# An antibody Fv against an AlpA family regulator

The starting design is an antibody Fv that sits across loops, strands and a helix of its target, an AlpA family transcriptional regulator from the Rhizobium/Agrobacterium group.

Target: MIFNDPVGFYTAREVCRITTLSRRSLYRYLDKGRFPYPVEFSKRRKVWWIPDVHQWIRDQLGKPRR

Starting design: VH: QVQLVQSGPEVKKPGASVKVSCKASGYTLTNSVISWVRQAPGQGLEWLGWIVFDYGTTNYAQKFQGRVTMTTDTSTSTASMELRSLRSDDTAVYYCARIIVFEAETPIPEETIALDPWGQGTLVTVSS VL: DIQMTQSPVSLSASVGDRVTITCRASQSISKYLNWYQQKPGRAPKLLIYYASNLHTGGPSRFSGRGSETEFSLTISSLQPEDFATYYCQQVNSPRLTFGQGTKLEIK

Modelled complex:
């Protein structure tokens, strides 16, 4: 069984690396609908379209601070 | 040097199905995502969908949902698309193309997507 | 899905002319826009990615610019081999879409 990272997508590991989210925070944001929806390759394999992740990062930078 | 080689031209009658194949020359499609795009005579490019080669996961354009099936065969490094219930307006050249990632120079690493390379195209003619 | 609208649909120009082709997105796509060149009877070829990056081997007379919803492709001094159809493509969404194309013809 080979678990490869398909070109064009980020794994949860890559998402955490570039967003600086912990895995716990990533899945919390997903559960709350505050992160882009993944493509599910299998029950245990979620990946994200690369532009979706970068758009999310930009949206966070644009949010008002209080 | 990677090349995508597609199957030969097809002539079909309305109501039939067609299957177009796409194989990498001198390269495996491991980790690849293959996109399919068609072009009717004198018309523009129309995306049909993509398939993740290793997992078989697909994303189809809404217009083709229900009529298109994309598959892969890892043993032969081949991606295929089948279009069913053909109509005369399905006459087109069908292309496969590989999704590729390019790196952008930013303070936060950013990558982008394009289609490169493209197969040579497969003419499918649907006529009575 | 994100609609991409190119302008003009066709254009006649002479060798040596400066040519600009535009592409508009129905919603913001940041810089996730590519340009492809297609000559008759040939597959499309990647020309520009990420709005402004010239793909390896592309002639330096081609440049791209834009962000969000408005983009353009410029050819600074048109050569005989540049007569082709040009397509923009967004990749902001995994449901990819192309502009309708701009055919560039010799005058």

Binder residues are marked HC (heavy chain) or LC (light chain) and numbered sequentially along each chain; unmarked residues are the target's. All structures and binding effects here come from prediction, not laboratory testing.

HC CDR1 and CDR2 cover F9 and F41, both CDR3 loops surround W49, and HC CDR3 reaches the helix bearing H54 and R58. This design is our first lead.

## The aromatic patches and their edges

Do HC V33T and HC T57V do anything to binding? Yes, they are predicted to weaken it. HC V33 packs against F9 and HC T57 against F41 in the lead, but the mutant has no reliable pose. These swaps keep shape while changing polarity, so polarity may matter at either site.

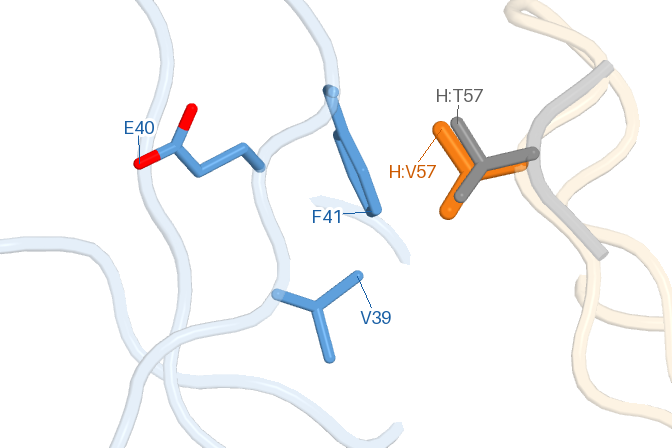
HC T57V overlaid on the lead's pose near V39, E40 and F41, with the old side chain gray, the new orange and the target blue. Throughout, dashed lines are the polar contacts of just the one model drawn; the text counts only contacts that most of the models share.

What is the net effect of HC V33K with HC E110Q? A large predicted loss. The model cannot place this mutant confidently. Lysine brings charge to the F9 contact, while glutamine cannot keep HC E110's salt bridge to R58; either could hurt.

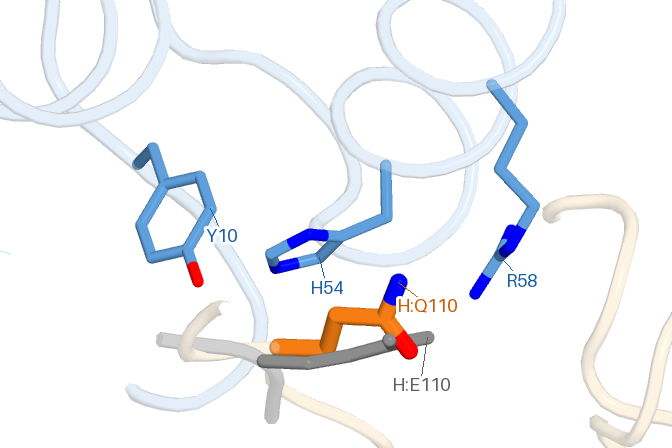
HC E110Q overlaid on the lead's pose near Y10, H54 and R58.

Should HC W50Q with HC V52I bind worse than the current lead? Yes, far worse in the prediction, with no dependable pose. Glutamine removes the aromatic ring lying against F9, and isoleucine may crowd the space HC V52 fills beside P6 and F41.

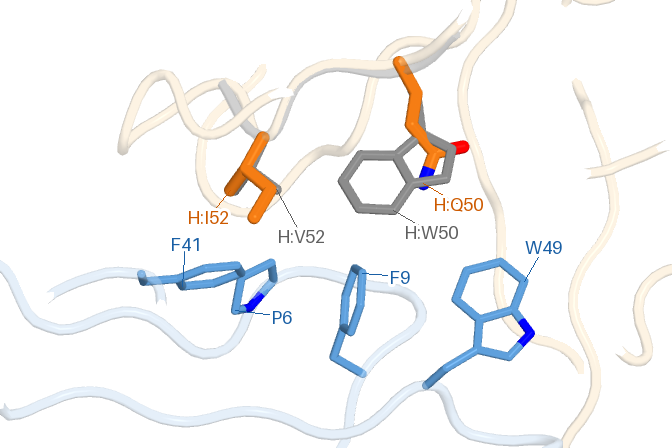
HC W50Q and HC V52I overlaid on the lead's pose near P6, F9, F41 and W49.

Would HC D54N with LC P94E make a stronger or weaker binder? Much weaker, the model predicts, and its placement is uncertain. HC D54 has no steady target contact, whereas LC P94 rests on W49. A carboxylate may suit that ring poorly, especially with D52 nearby.

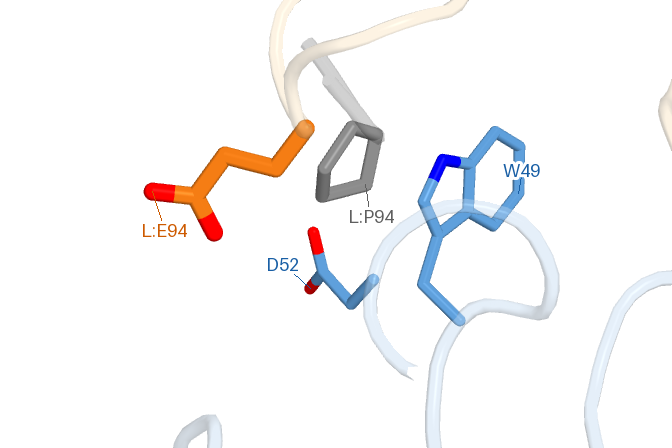
LC P94E overlaid on the lead's pose near W49 and D52.

## The CDR3 loops and the helix

Do HC I99L and HC E111P change binding at all? Yes, they are predicted to strengthen it greatly, and this mutant becomes the current lead. HC L99 keeps the W49 contact and adds V7. HC P111 trades a backbone hydrogen bond to H54 for packing on I50 and H54. Elsewhere, LC Y32 gains a hydrogen bond to R58 and HC V101 leaves I50. Better nonpolar fit and a stiffer loop are plausible reasons, though neither mutation can be credited alone.

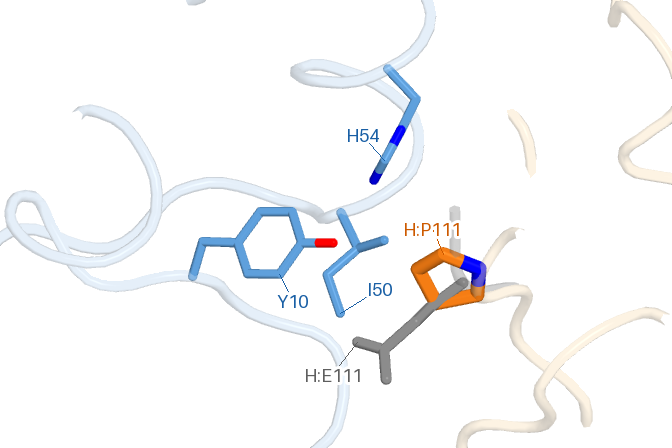
HC E111P beside Y10, I50 and H54.

Where does binding end up with LC N92T and LC S93R? At a predicted net loss. LC 93, which only grazed W49, now forms a salt bridge with D52. However, LC 92 loses its backbone hydrogen bond to W49, and LC S30 its bond to R58. An exposed charge pair apparently fails to repay those losses.

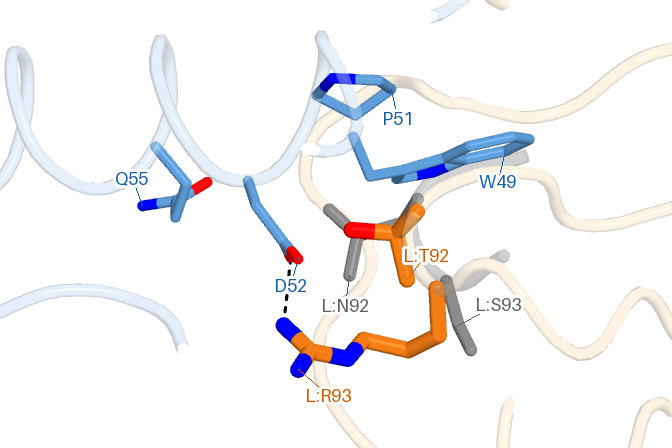
LC N92T and LC S93R beside W49, P51, D52 and Q55.

Should we expect HC P111I with LC L96P to bind worse? Yes, far worse, and no convincing pose emerges. Isoleucine gives up the rigid ring against I50 and H54, while proline shortens the side chain reaching W49 and may distort LC CDR3.

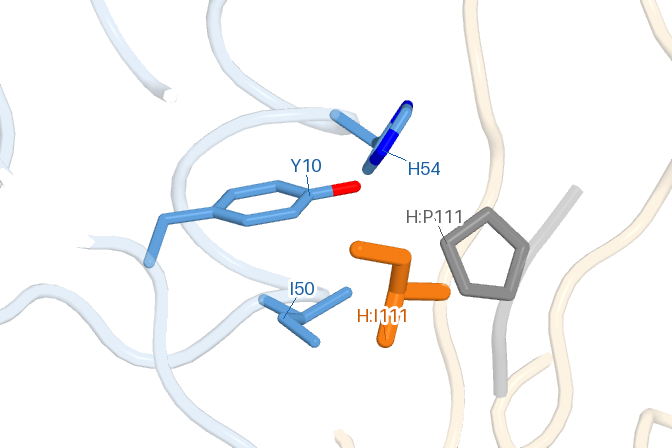
HC P111I overlaid on the lead's pose near Y10, I50 and H54.

Is the binder stronger or weaker with HC V101P and LC S93G? Much weaker by prediction, without a trustworthy pose. In the lead, HC V101 packs on V7 and LC S93 brushes W49. Proline restricts a backbone and glycine loosens one, so either loop might lose its shape.

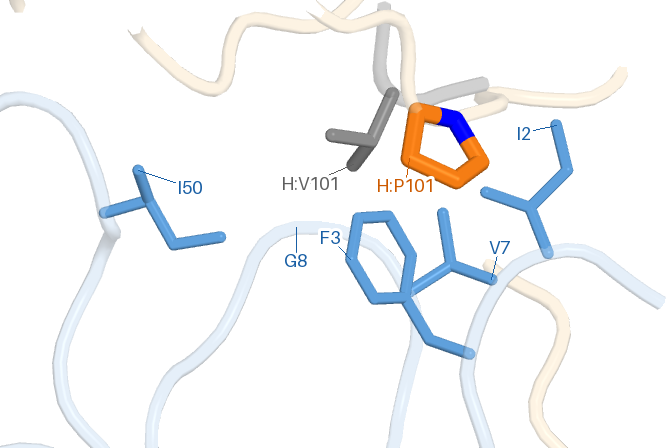
HC V101P beside I2, F3, V7, G8 and I50.

## Around F9 and W49

Do HC W50V and LC V91M affect binding? Yes, predicted binding falls sharply and the pose becomes uncertain. Both replacements of HC W50 appear in much poorer mutants, suggesting that F9 needs the broad ring. Methionine might also disturb LC 91's backbone hydrogen bond to W49.

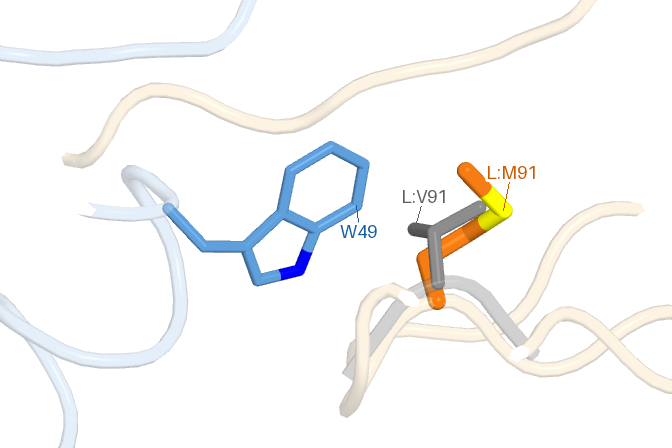
LC V91M overlaid on the lead's pose near W49.

What is the net result of HC I100M with LC N92Y? A predicted gain, making this the current lead. HC 100 still only skims V7, and LC 92 keeps its backbone hydrogen bond to W49. HC E110 stops packing on H54, and LC S30 loses its hydrogen bond to R58. These contacts do not explain the improvement.

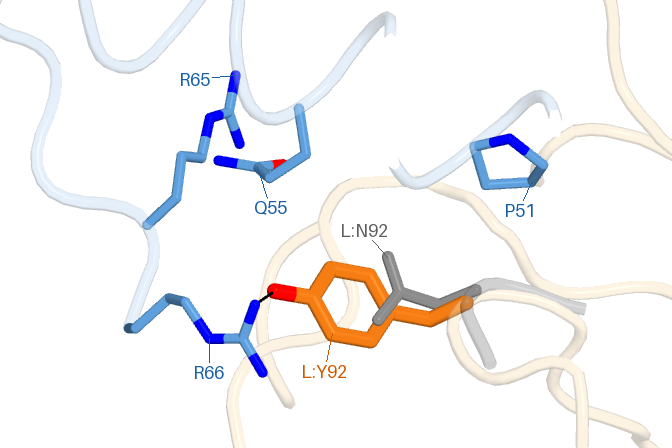
LC N92Y beside P51, Q55, R65 and R66.

Should HC L99W with LC S93Y bind worse than the current lead? Yes, far worse in the model. HC W99 keeps W49 and reaches F9, but HC V33 loses F9, while LC 93 still hardly meets W49. The bulky tryptophan may displace a useful neighbor.

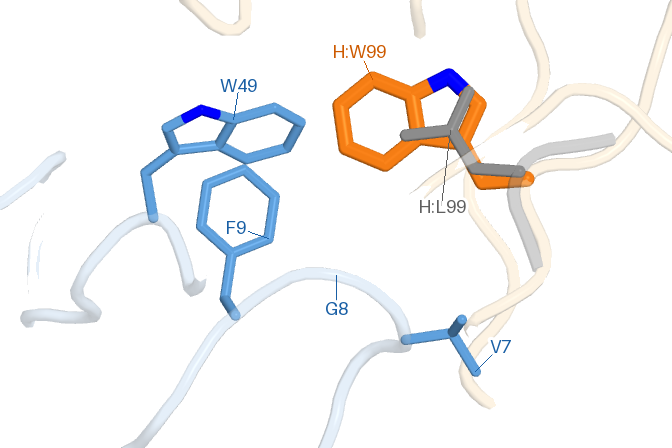
HC L99W beside V7, G8, F9 and W49.

Would you call the LC S30A, LC V91T mutant stronger or weaker? Weaker, as predicted. LC 30 loses its faint touch on R58, LC 91 keeps its backbone hydrogen bond to W49, and HC E110 regains H54. The contacts offer no clear cause, though threonine may be too polar beside W49.

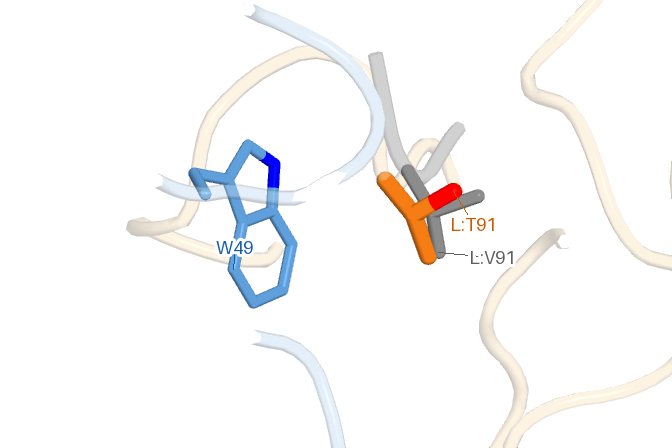
LC V91T beside W49.

## HC CDR2 and its partners across the interface

Does pairing HC T57P with HC L99E do anything to binding? Yes, it is predicted to weaken it severely, leaving no credible pose. Proline could bend the backbone at the F41 contact, and glutamate puts charge where leucine covers W49.

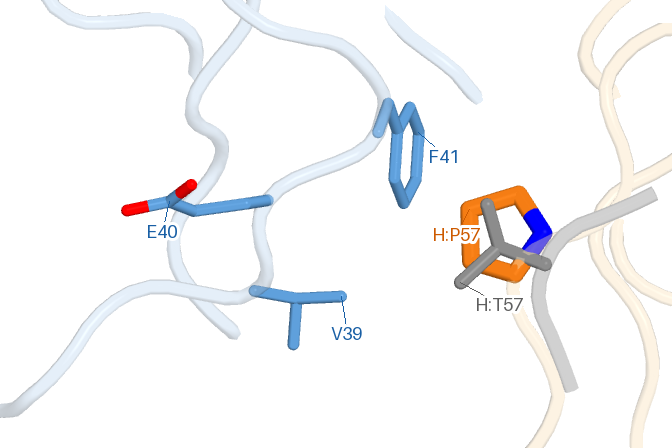
HC T57P overlaid on the lead's pose near V39, E40 and F41.

What is the overall effect of HC T57S with LC Y32D? A large computed loss, with the pose unresolved. Serine removes a methyl group near F41. Aspartate could attract R58, but lacks the tyrosine's reach to it and the ring that packs on P51.

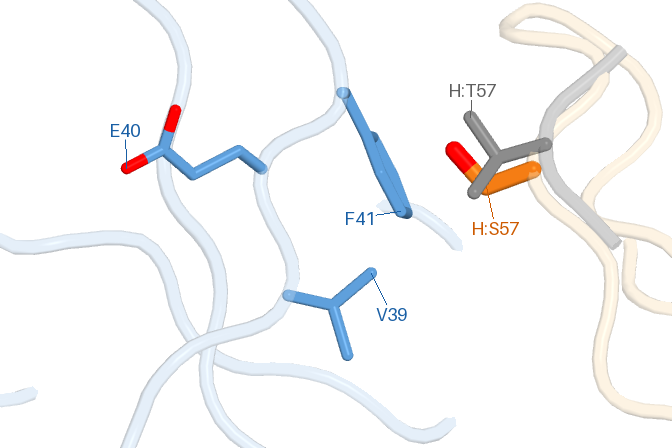
HC T57S overlaid on the lead's pose near V39, E40 and F41.

Should HC D54N with HC M100T bind worse? Yes, far worse by prediction, with no confident placement. Neither position holds the target firmly, so contacts cannot explain this. HC D54N appears in two much poorer mutants, which hints at a role in loop shape without proving one.

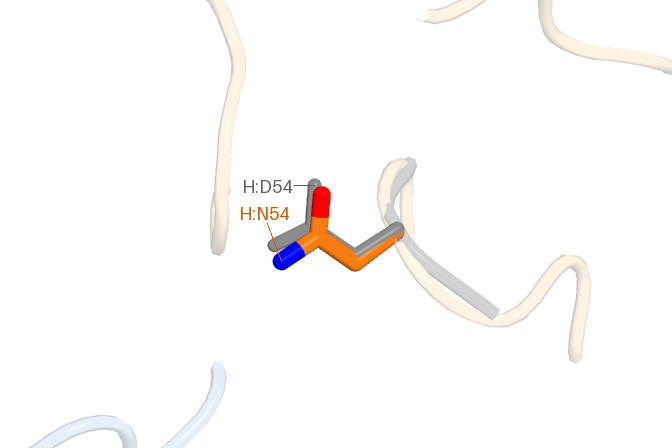
HC D54N overlaid on the lead's pose, with no target residue close enough to draw.

## What this target wants

The best design carries HC I99L, HC I100M, HC E111P and LC N92Y. It is predicted to bind far better than the start, with moderate confidence in its interface.

Final design: VH: QVQLVQSGPEVKKPGASVKVSCKASGYTLTNSVISWVRQAPGQGLEWLGWIVFDYGTTNYAQKFQGRVTMTTDTSTSTASMELRSLRSDDTAVYYCARLMVFEAETPIPEPTIALDPWGQGTLVTVSS VL: DIQMTQSPVSLSASVGDRVTITCRASQSISKYLNWYQQKPGRAPKLLIYYASNLHTGGPSRFSGRGSETEFSLTISSLQPEDFATYYCQQVYSPRLTFGQGTKLEIK

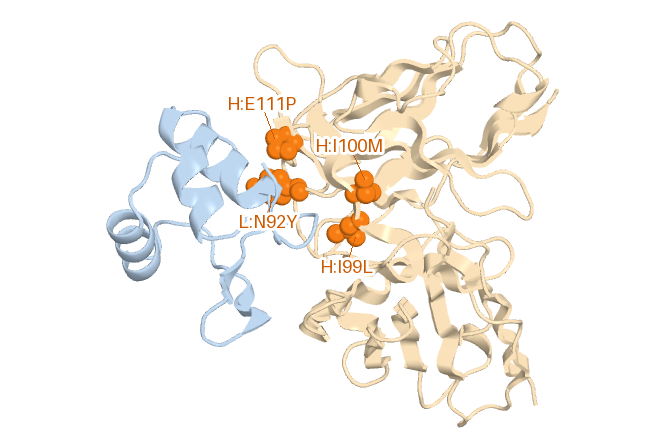
The final complex, with the target pale blue, the binder pale orange and the changed side chains as orange spheres.

The predictions favor a snug, mostly nonpolar surround for W49: HC L99, HC I113, LC P94 and LC L96, with backbone hydrogen bonds from LC V91 and LC Y92. They favor HC V33 and the large HC W50 ring on F9, and compact HC V52 and HC T57 beside HC Y55 on F41. Along the helix, they favor proline at HC 111, an acid at HC 110 for R58, and tyrosine at LC 32 for P51 and R58.

Mutations were tested in pairs, so individual preferences remain inferences. The predictions argue against charge on the aromatic patches, excess bulk at HC 99, shrinking HC W50 or LC Y32, and trading a backbone hydrogen bond for a peripheral salt bridge. Proline is favored only selectively: mutants introducing it at HC 57, HC 101 or LC 96 all fare far worse.